# A minibinder for a TPM domain-containing protein

The target was a TPM domain-containing protein from Chitinophagaceae.

Target sequence: MLNIFTRKPPQFFSVEQQNEIVAAIQQAEKTTSGEIRLYVESRCKYVDAIDRAKEIFEKLQMHQTAQRNGVLVYVAMKDRQTAIFADSGIYNHVEDSYWTNKVKRMIAHFNRNNYAEGIVQVILEIGDTLSHAFPYDAATDKNELPDDIAYGR

Starting minibinder: MEREITLRDGSRLELVEDRDADGRVIMDIFYSKANTGVLSFLETVRAPSPEATRALGLAALEEAAERRN

This is the structural model for those sequences.
Amino acid sequence: MLNIFTRKPPQFFSVEQQNEIVAAIQQAEKTTSGEIRLYVESRCKYVDAIDRAKEIFEKLQMHQTAQRNGVLVYVAMKDRQTAIFADSGIYNHVEDSYWTNKVKRMIAHFNRNNYAEGIVQVILEIGDTLSHAFPYDAATDKNELPDDIAYGR
Amino acid sequence: MEREITLRDGSRLELVEDRDADGRVIMDIFYSKANTGVLSFLETVRAPSPEATRALGLAALEEAAERRN
């Protein structure tokens, strides 16, 4: 039976949690020309979350930054899957273990049911790293990508 | 406890011990694809005891490596 009122998918985060995540993205992007996005969905349809993250990165056209410095944080809430996909401009600015450590920290928060907090912390840390590698230049920089949360299913 | 397997293509699998919200031992498996700035979380392994969880984690790590080699 179809509900006569508008039906929306379940919310993954409370309004306050959504505001905290969006504020973290905005804060991180303040100091860098890099762009950070979060994509959240219920389940990951791929065996490896990184393959899904790459697909979403391309669907969101995150390669459009001038310095190839976009970062996608991907989370599938019910499957407890996550990945971080970083564009090619970032590779030489971080150690091999950098992204490993960020995902491990997120999973540690998820293991304790602190999903929003873990996401906020990682976004702020990525933003700090990007601020050193790709400092914001008010004369030339624009926010080239949306800074809200992207949702699937 | 931590363990790492390096695959033929230079990719890496890592097994990392953690604790859940109830303090129970769990094992997490991560995958780092070679020559990319990308990492993914694959799974958490749980069993009724810490020893069983670690053993199951090691087995899952080996299976994940075989699947990717």

All structures and effects on binding described here were predicted by computation, and none was measured.

## The binder's strands and the target helix

The mutant carrying D28N, F41H and L42Y showed greatly reduced predicted binding compared with the starting design. Binder D28 had lain against target I107 and hydrogen-bonded to target N111, both in a helix. Binder F41 had paired backbones with target T82 and nestled among target R80, Q81 and I107, while binder L42 made a backbone hydrogen bond to target Q81. The mutant could not be placed reliably, so no single edit could be blamed.

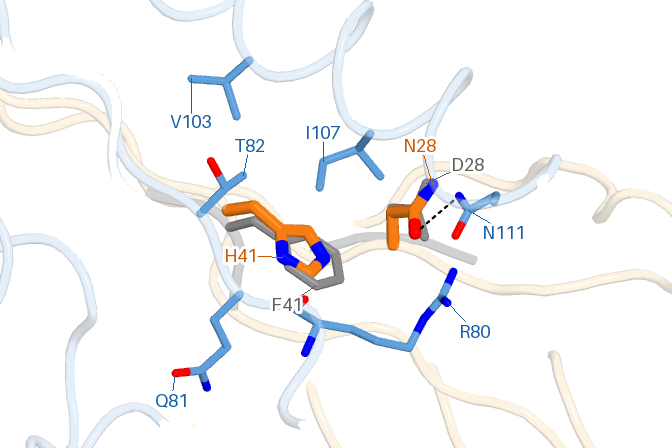
F41H and D28N are shown near target R80, Q81, T82, I107 and N111, with old side chains gray, new ones orange and target residues blue. Dashes in these pictures mark polar contacts in a single prediction; only those that persist from model to model count as bonds in the text.

Due to D18I, Y31I and L39F, the modelled interaction was undermined. Binder D18 had formed a hydrogen bond to target N111 and a salt bridge with target R112, and an isoleucine side chain can make neither. Binder L39 had rested on target W99, T100 and V103, whereas binder Y31 had no steady partner. The mutant's own contacts remained uncertain.

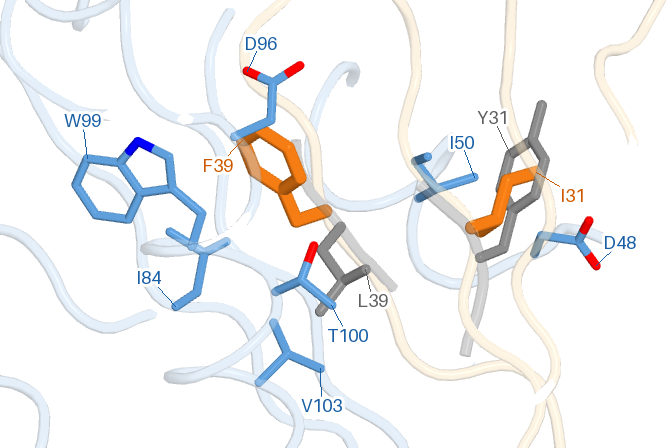
L39F and Y31I are shown with target I50, I84, W99, T100 and V103.

The D18W mutant's predicted affinity decreased sharply. No dependable pose emerged, but this lone edit suggested that binder position 18 needed its polar links to target N111 and R112, had no room for a bulky indole ring, or both.

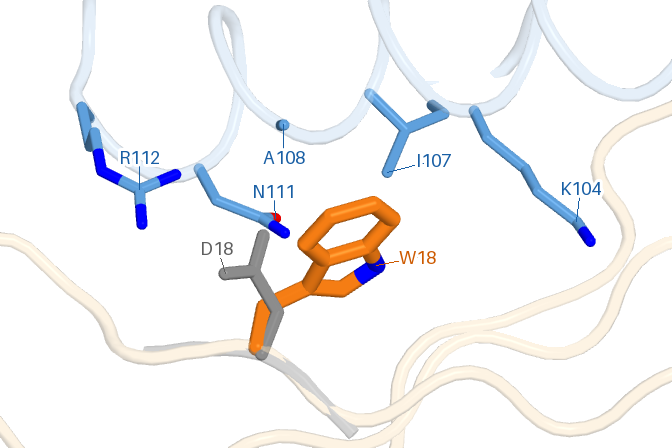
D18W, laid onto the earlier design's pose, is shown with target I107, A108, N111 and R112.

Following D18T, Y31N and L39I, the complex was predicted to be less stable. Binder I39 kept the leucine's contacts, and binder N31 gained contact with target I50. Binder T18, however, only grazed target N111 and had no charge to offer target R112, a loss that plausibly outweighed gains such as a salt bridge from binder K33 to target D51.

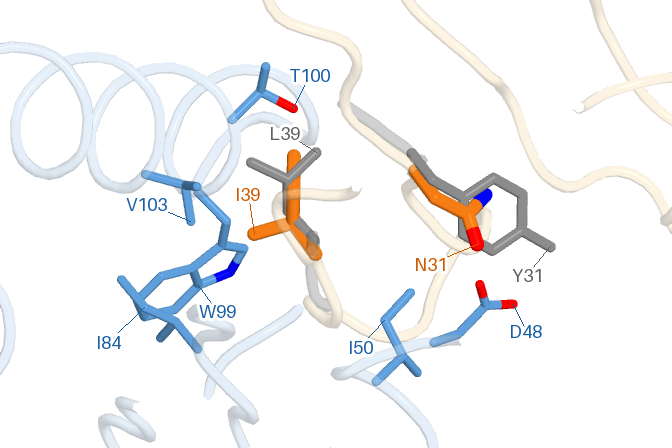
L39I and Y31N are shown with target I50, I84, W99, T100 and V103.

E14D rendered the binder neither more nor less potent in the predictions. Although shorter by a methylene group, the aspartate still lay against target K104 and formed a salt bridge with it, so either acid appeared to serve.

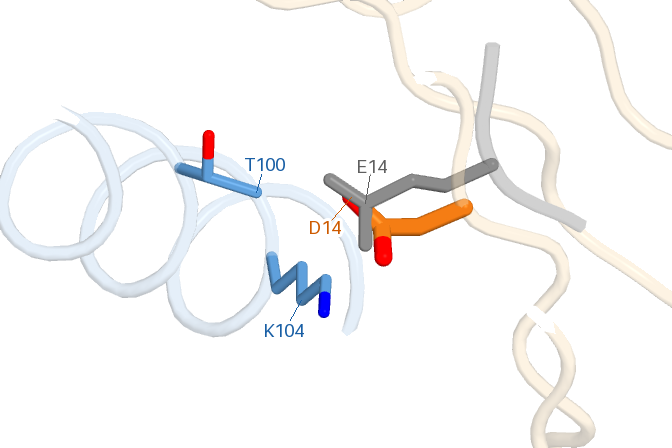
E14D is shown with target T100 and K104.

## Around target N111

Under T44Q, the computed affinity hardly moved. Binder T44, on the fourth strand, had only brushed target R80 and N111, and the longer glutamine reached the latter with a hydrogen bond. Lost packing of binder D28 on target I107 and binder F41 on target Q81 may have offset that gain.

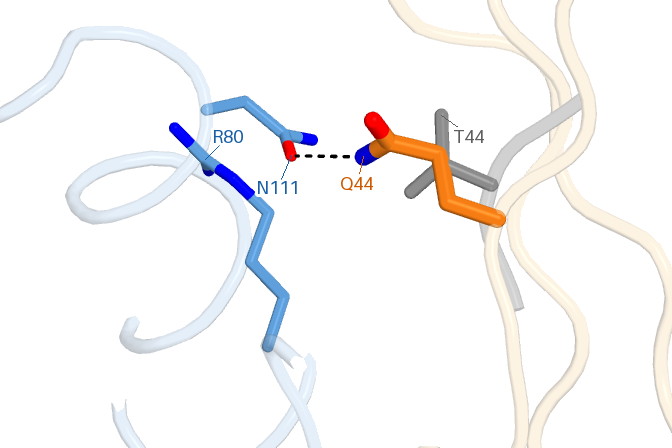
T44Q is shown with target R80 and N111.

The A21T mutant showed much weaker predicted binding. Binder A21, in a loop, had joined its backbone to that of target N111 and leaned on target R112. A branched threonine may have crowded or reshaped the loop, although there was no trustworthy pose to confirm this.

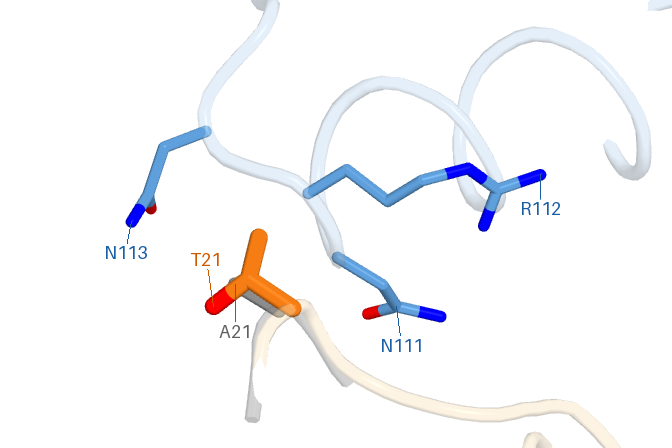
A21T is shown with target N111, R112 and N113.

## The hydrophobic centre

Due to F30W, the predicted interaction was weakened. Like the phenylalanine on the binder's third strand, tryptophan covered target V103, K104 and I107. Nearby, however, binder V16, D28 and L39 lost their packing on target K104, I107 and W99, respectively. Despite some new contacts, the larger ring seemed to unsettle its neighbours.

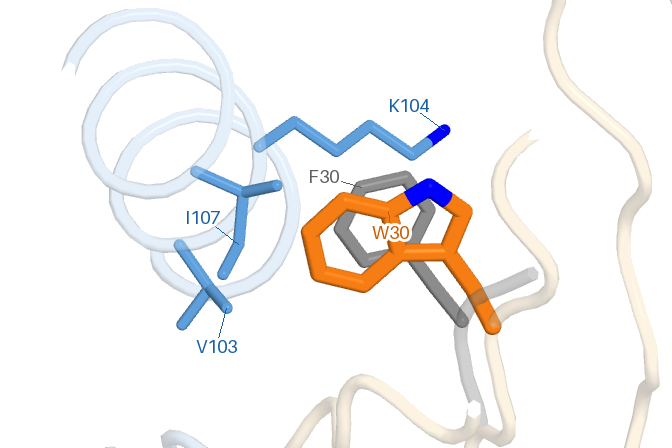
F30W is shown with target V103, K104 and I107.

For the mutant with D28Q, N35F and F41Y, computed affinity decreased. Binder Y41 preserved the phenylalanine's contacts, and binder position 35 still only skimmed target Y91. Binder Q28 retained the hydrogen bond to target N111 but left target I107. These modest changes did not clearly explain the result.

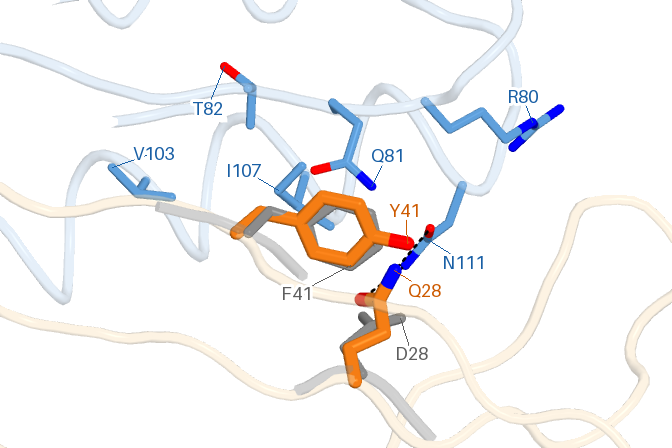
F41Y and D28Q are shown with target R80, Q81, T82, I107 and N111.

Following I26M, the modelled complex was less stable. Methionine lay against target N111 as isoleucine had, but binder A21 lost its backbone bond to that residue and binder F41 slipped off target Q81. The flexible chain may have supported the interface less well than a branched one.

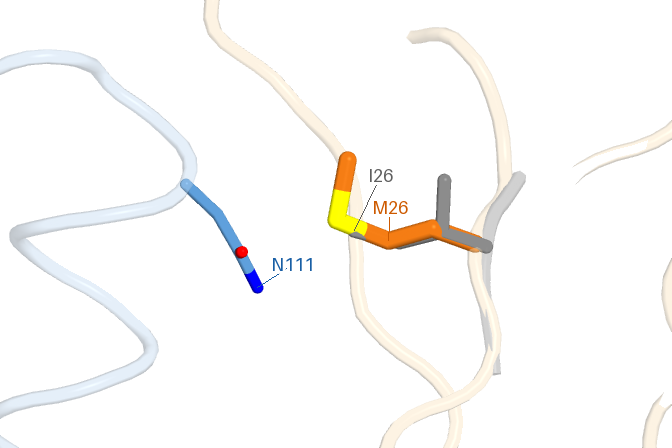
I26M is shown with target N111.

D18G, F30L and L39F together rendered the binder less potent in the predictions. They removed the carboxylate that engaged target N111 and R112, took away the ring covering target V103, K104 and I107, and added bulk beside target W99. Any of these could have contributed, and the new pose was too uncertain to interpret. The starting sequence remained the best design so far.

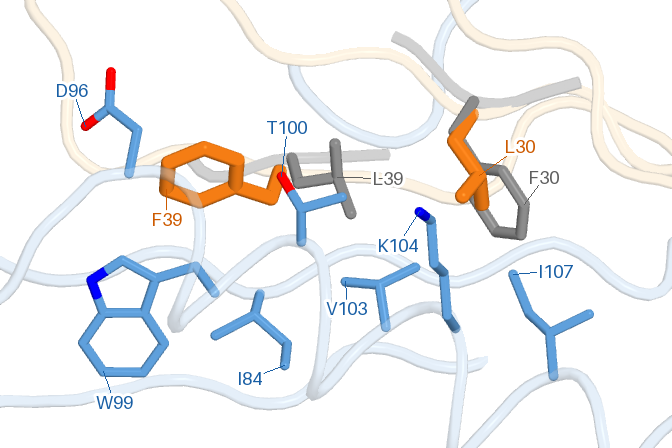
L39F and F30L are shown with target I84, W99, V103, K104 and I107.

## The rim and the paired strands

Under D20L, the predicted affinity moved upward, and this mutant became the best design so far. Binder D20, at the end of the second strand, had scarcely reached target N111 and R112. Leucine settled against target R112, perhaps using the arginine's nonpolar stem. Binder A21 lost its contacts with both target residues, so those appeared dispensable here.

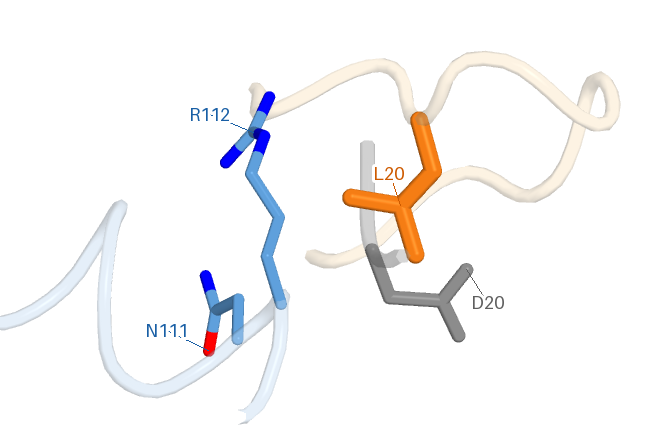
D20L is shown with target N111 and R112, with the old binder laid onto the new pose.

The mutant adding E14D, K33E and L39A showed greatly improved predicted binding, and all three edits were carried forward with D20L. Binder K33 had lacked a steady partner, whereas glutamate in that loop formed a salt bridge with target K54. Binder D14 kept the salt bridge to target K104.

In the preceding design, binder L39 had touched target T100 and V103. Alanine instead met target W99 and T100 and restored the backbone pairing with target I84 seen at the start. Binder S32 also gained a hydrogen bond to target T100, and binder T36 met target Y91. Matched charges and a closer approach of the strands were plausible causes, but their shares could not be separated.

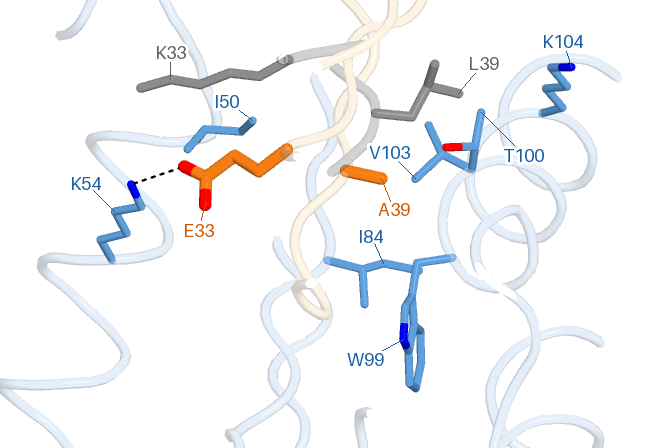
L39A and K33E are shown with target K54, I84, W99, T100 and V103.

## Across the face of the binder's sheet

The I26V mutant's predicted affinity was maintained relative to this new best design so far. The smaller valine made only glancing contact with target N111, and binder R19 lost a backbone hydrogen bond to target R112. Binder L20 and A21 gained contacts in the same area, possibly compensating. The edit was not kept.

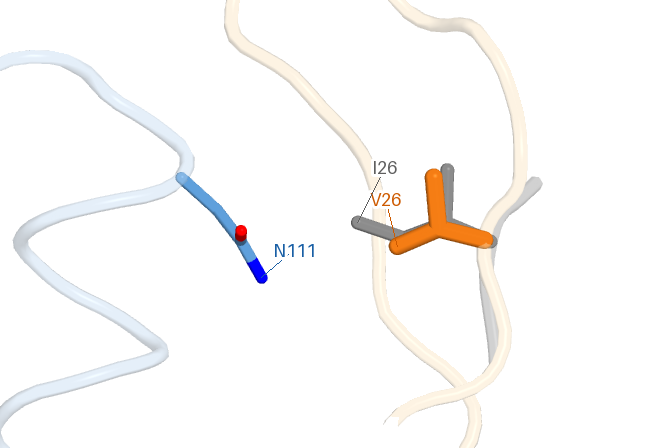
I26V is shown with target N111.

Following V16L, the modelled complex was about equally stable, and valine was retained. Both side chains rested on target K104, so the extra carbon apparently added little.

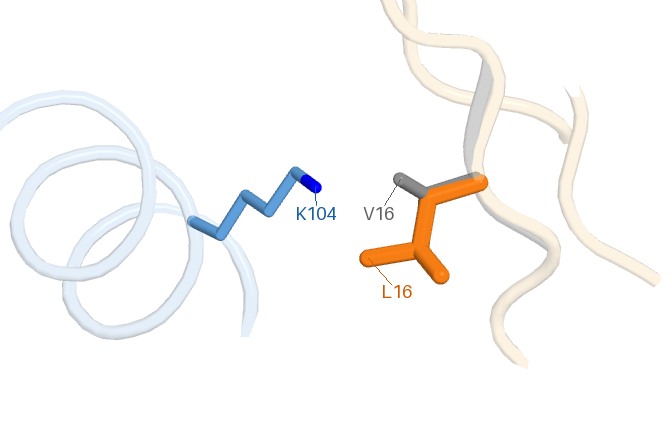
V16L is shown with target K104.

T6R, L20D and S40G left the binder's predicted potency about the same and were not adopted. Binder R6 came just within reach of target D96. Binder G40 traded the serine's packing on target I50 and A83 for faint contacts, while binder A21 regained its backbone bond to target N111. Binder L20 had by now only grazed target N111 and R112, which may explain why its reversal was tolerated in this combination.

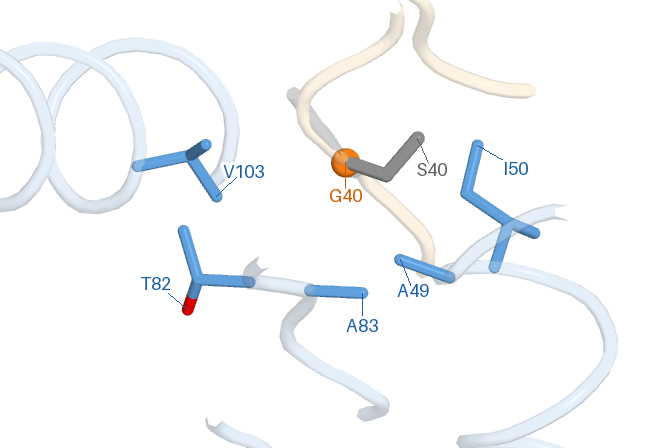
S40G is shown with target A49, I50, T82, A83 and V103.

Under D18Y, I26H and D28I, the computed affinity moved steeply downward. Binder Y18 hydrogen-bonded to the backbone of target K104 and lay on target I107 and A108, but gave up target N111 and R112. Binder H26 found no steady partner, and binder I28 lost the hydrogen bond to target N111. Dismantling this polar cluster probably drove the decline, which came with lost contacts at target R80 and Q81.

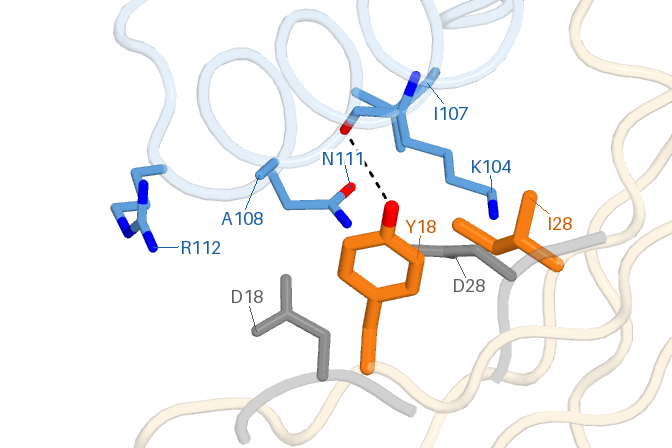
D18Y and D28I are shown with target K104, I107, A108, N111 and R112.

## The interface as a whole

The best design overall carried E14D, D20L, K33E and L39A, and was predicted to bind far better than the start.

Final minibinder: MEREITLRDGSRLDLVEDRLADGRVIMDIFYSEANTGVASFLETVRAPSPEATRALGLAALEEAAERRN

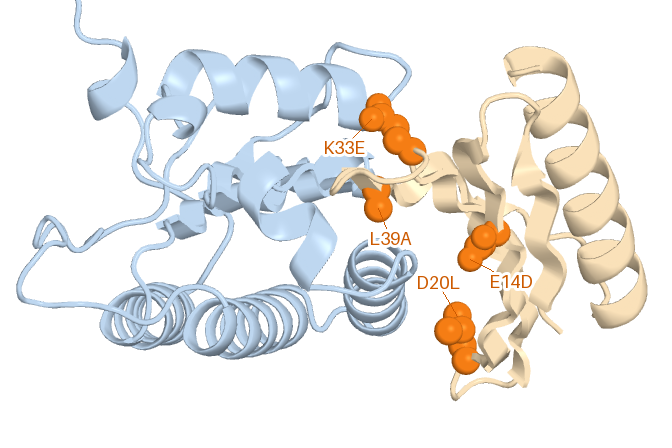
The final complex is shown with the target pale blue, the binder pale orange and side chains that differ from the start as orange spheres.

The predictions favored a binder whose backbone at G37, A39 and F41 paired with the target strand at A86, I84 and T82. Nonpolar side chains surrounded this pairing, with binder V38 on target I50 and F85, and binder F30 and F41 sharing target I107. Acids at binder positions 14, 18, 33 and 28 met target K104, R112, K54 and N111, respectively. The acid at binder 33 and the small residue at 39 were favored as part of one combination, while the benefit of leucine at 20 seemed to depend on context.

Conservative edits were tolerated at binder positions 14 and 16, as was valine at 26. The predictions argued against tryptophan at 30, methionine at 26 and threonine at 21. Most consistently, they favored keeping binder D18 beside target N111 and R112, since every mutant that replaced it fared worse.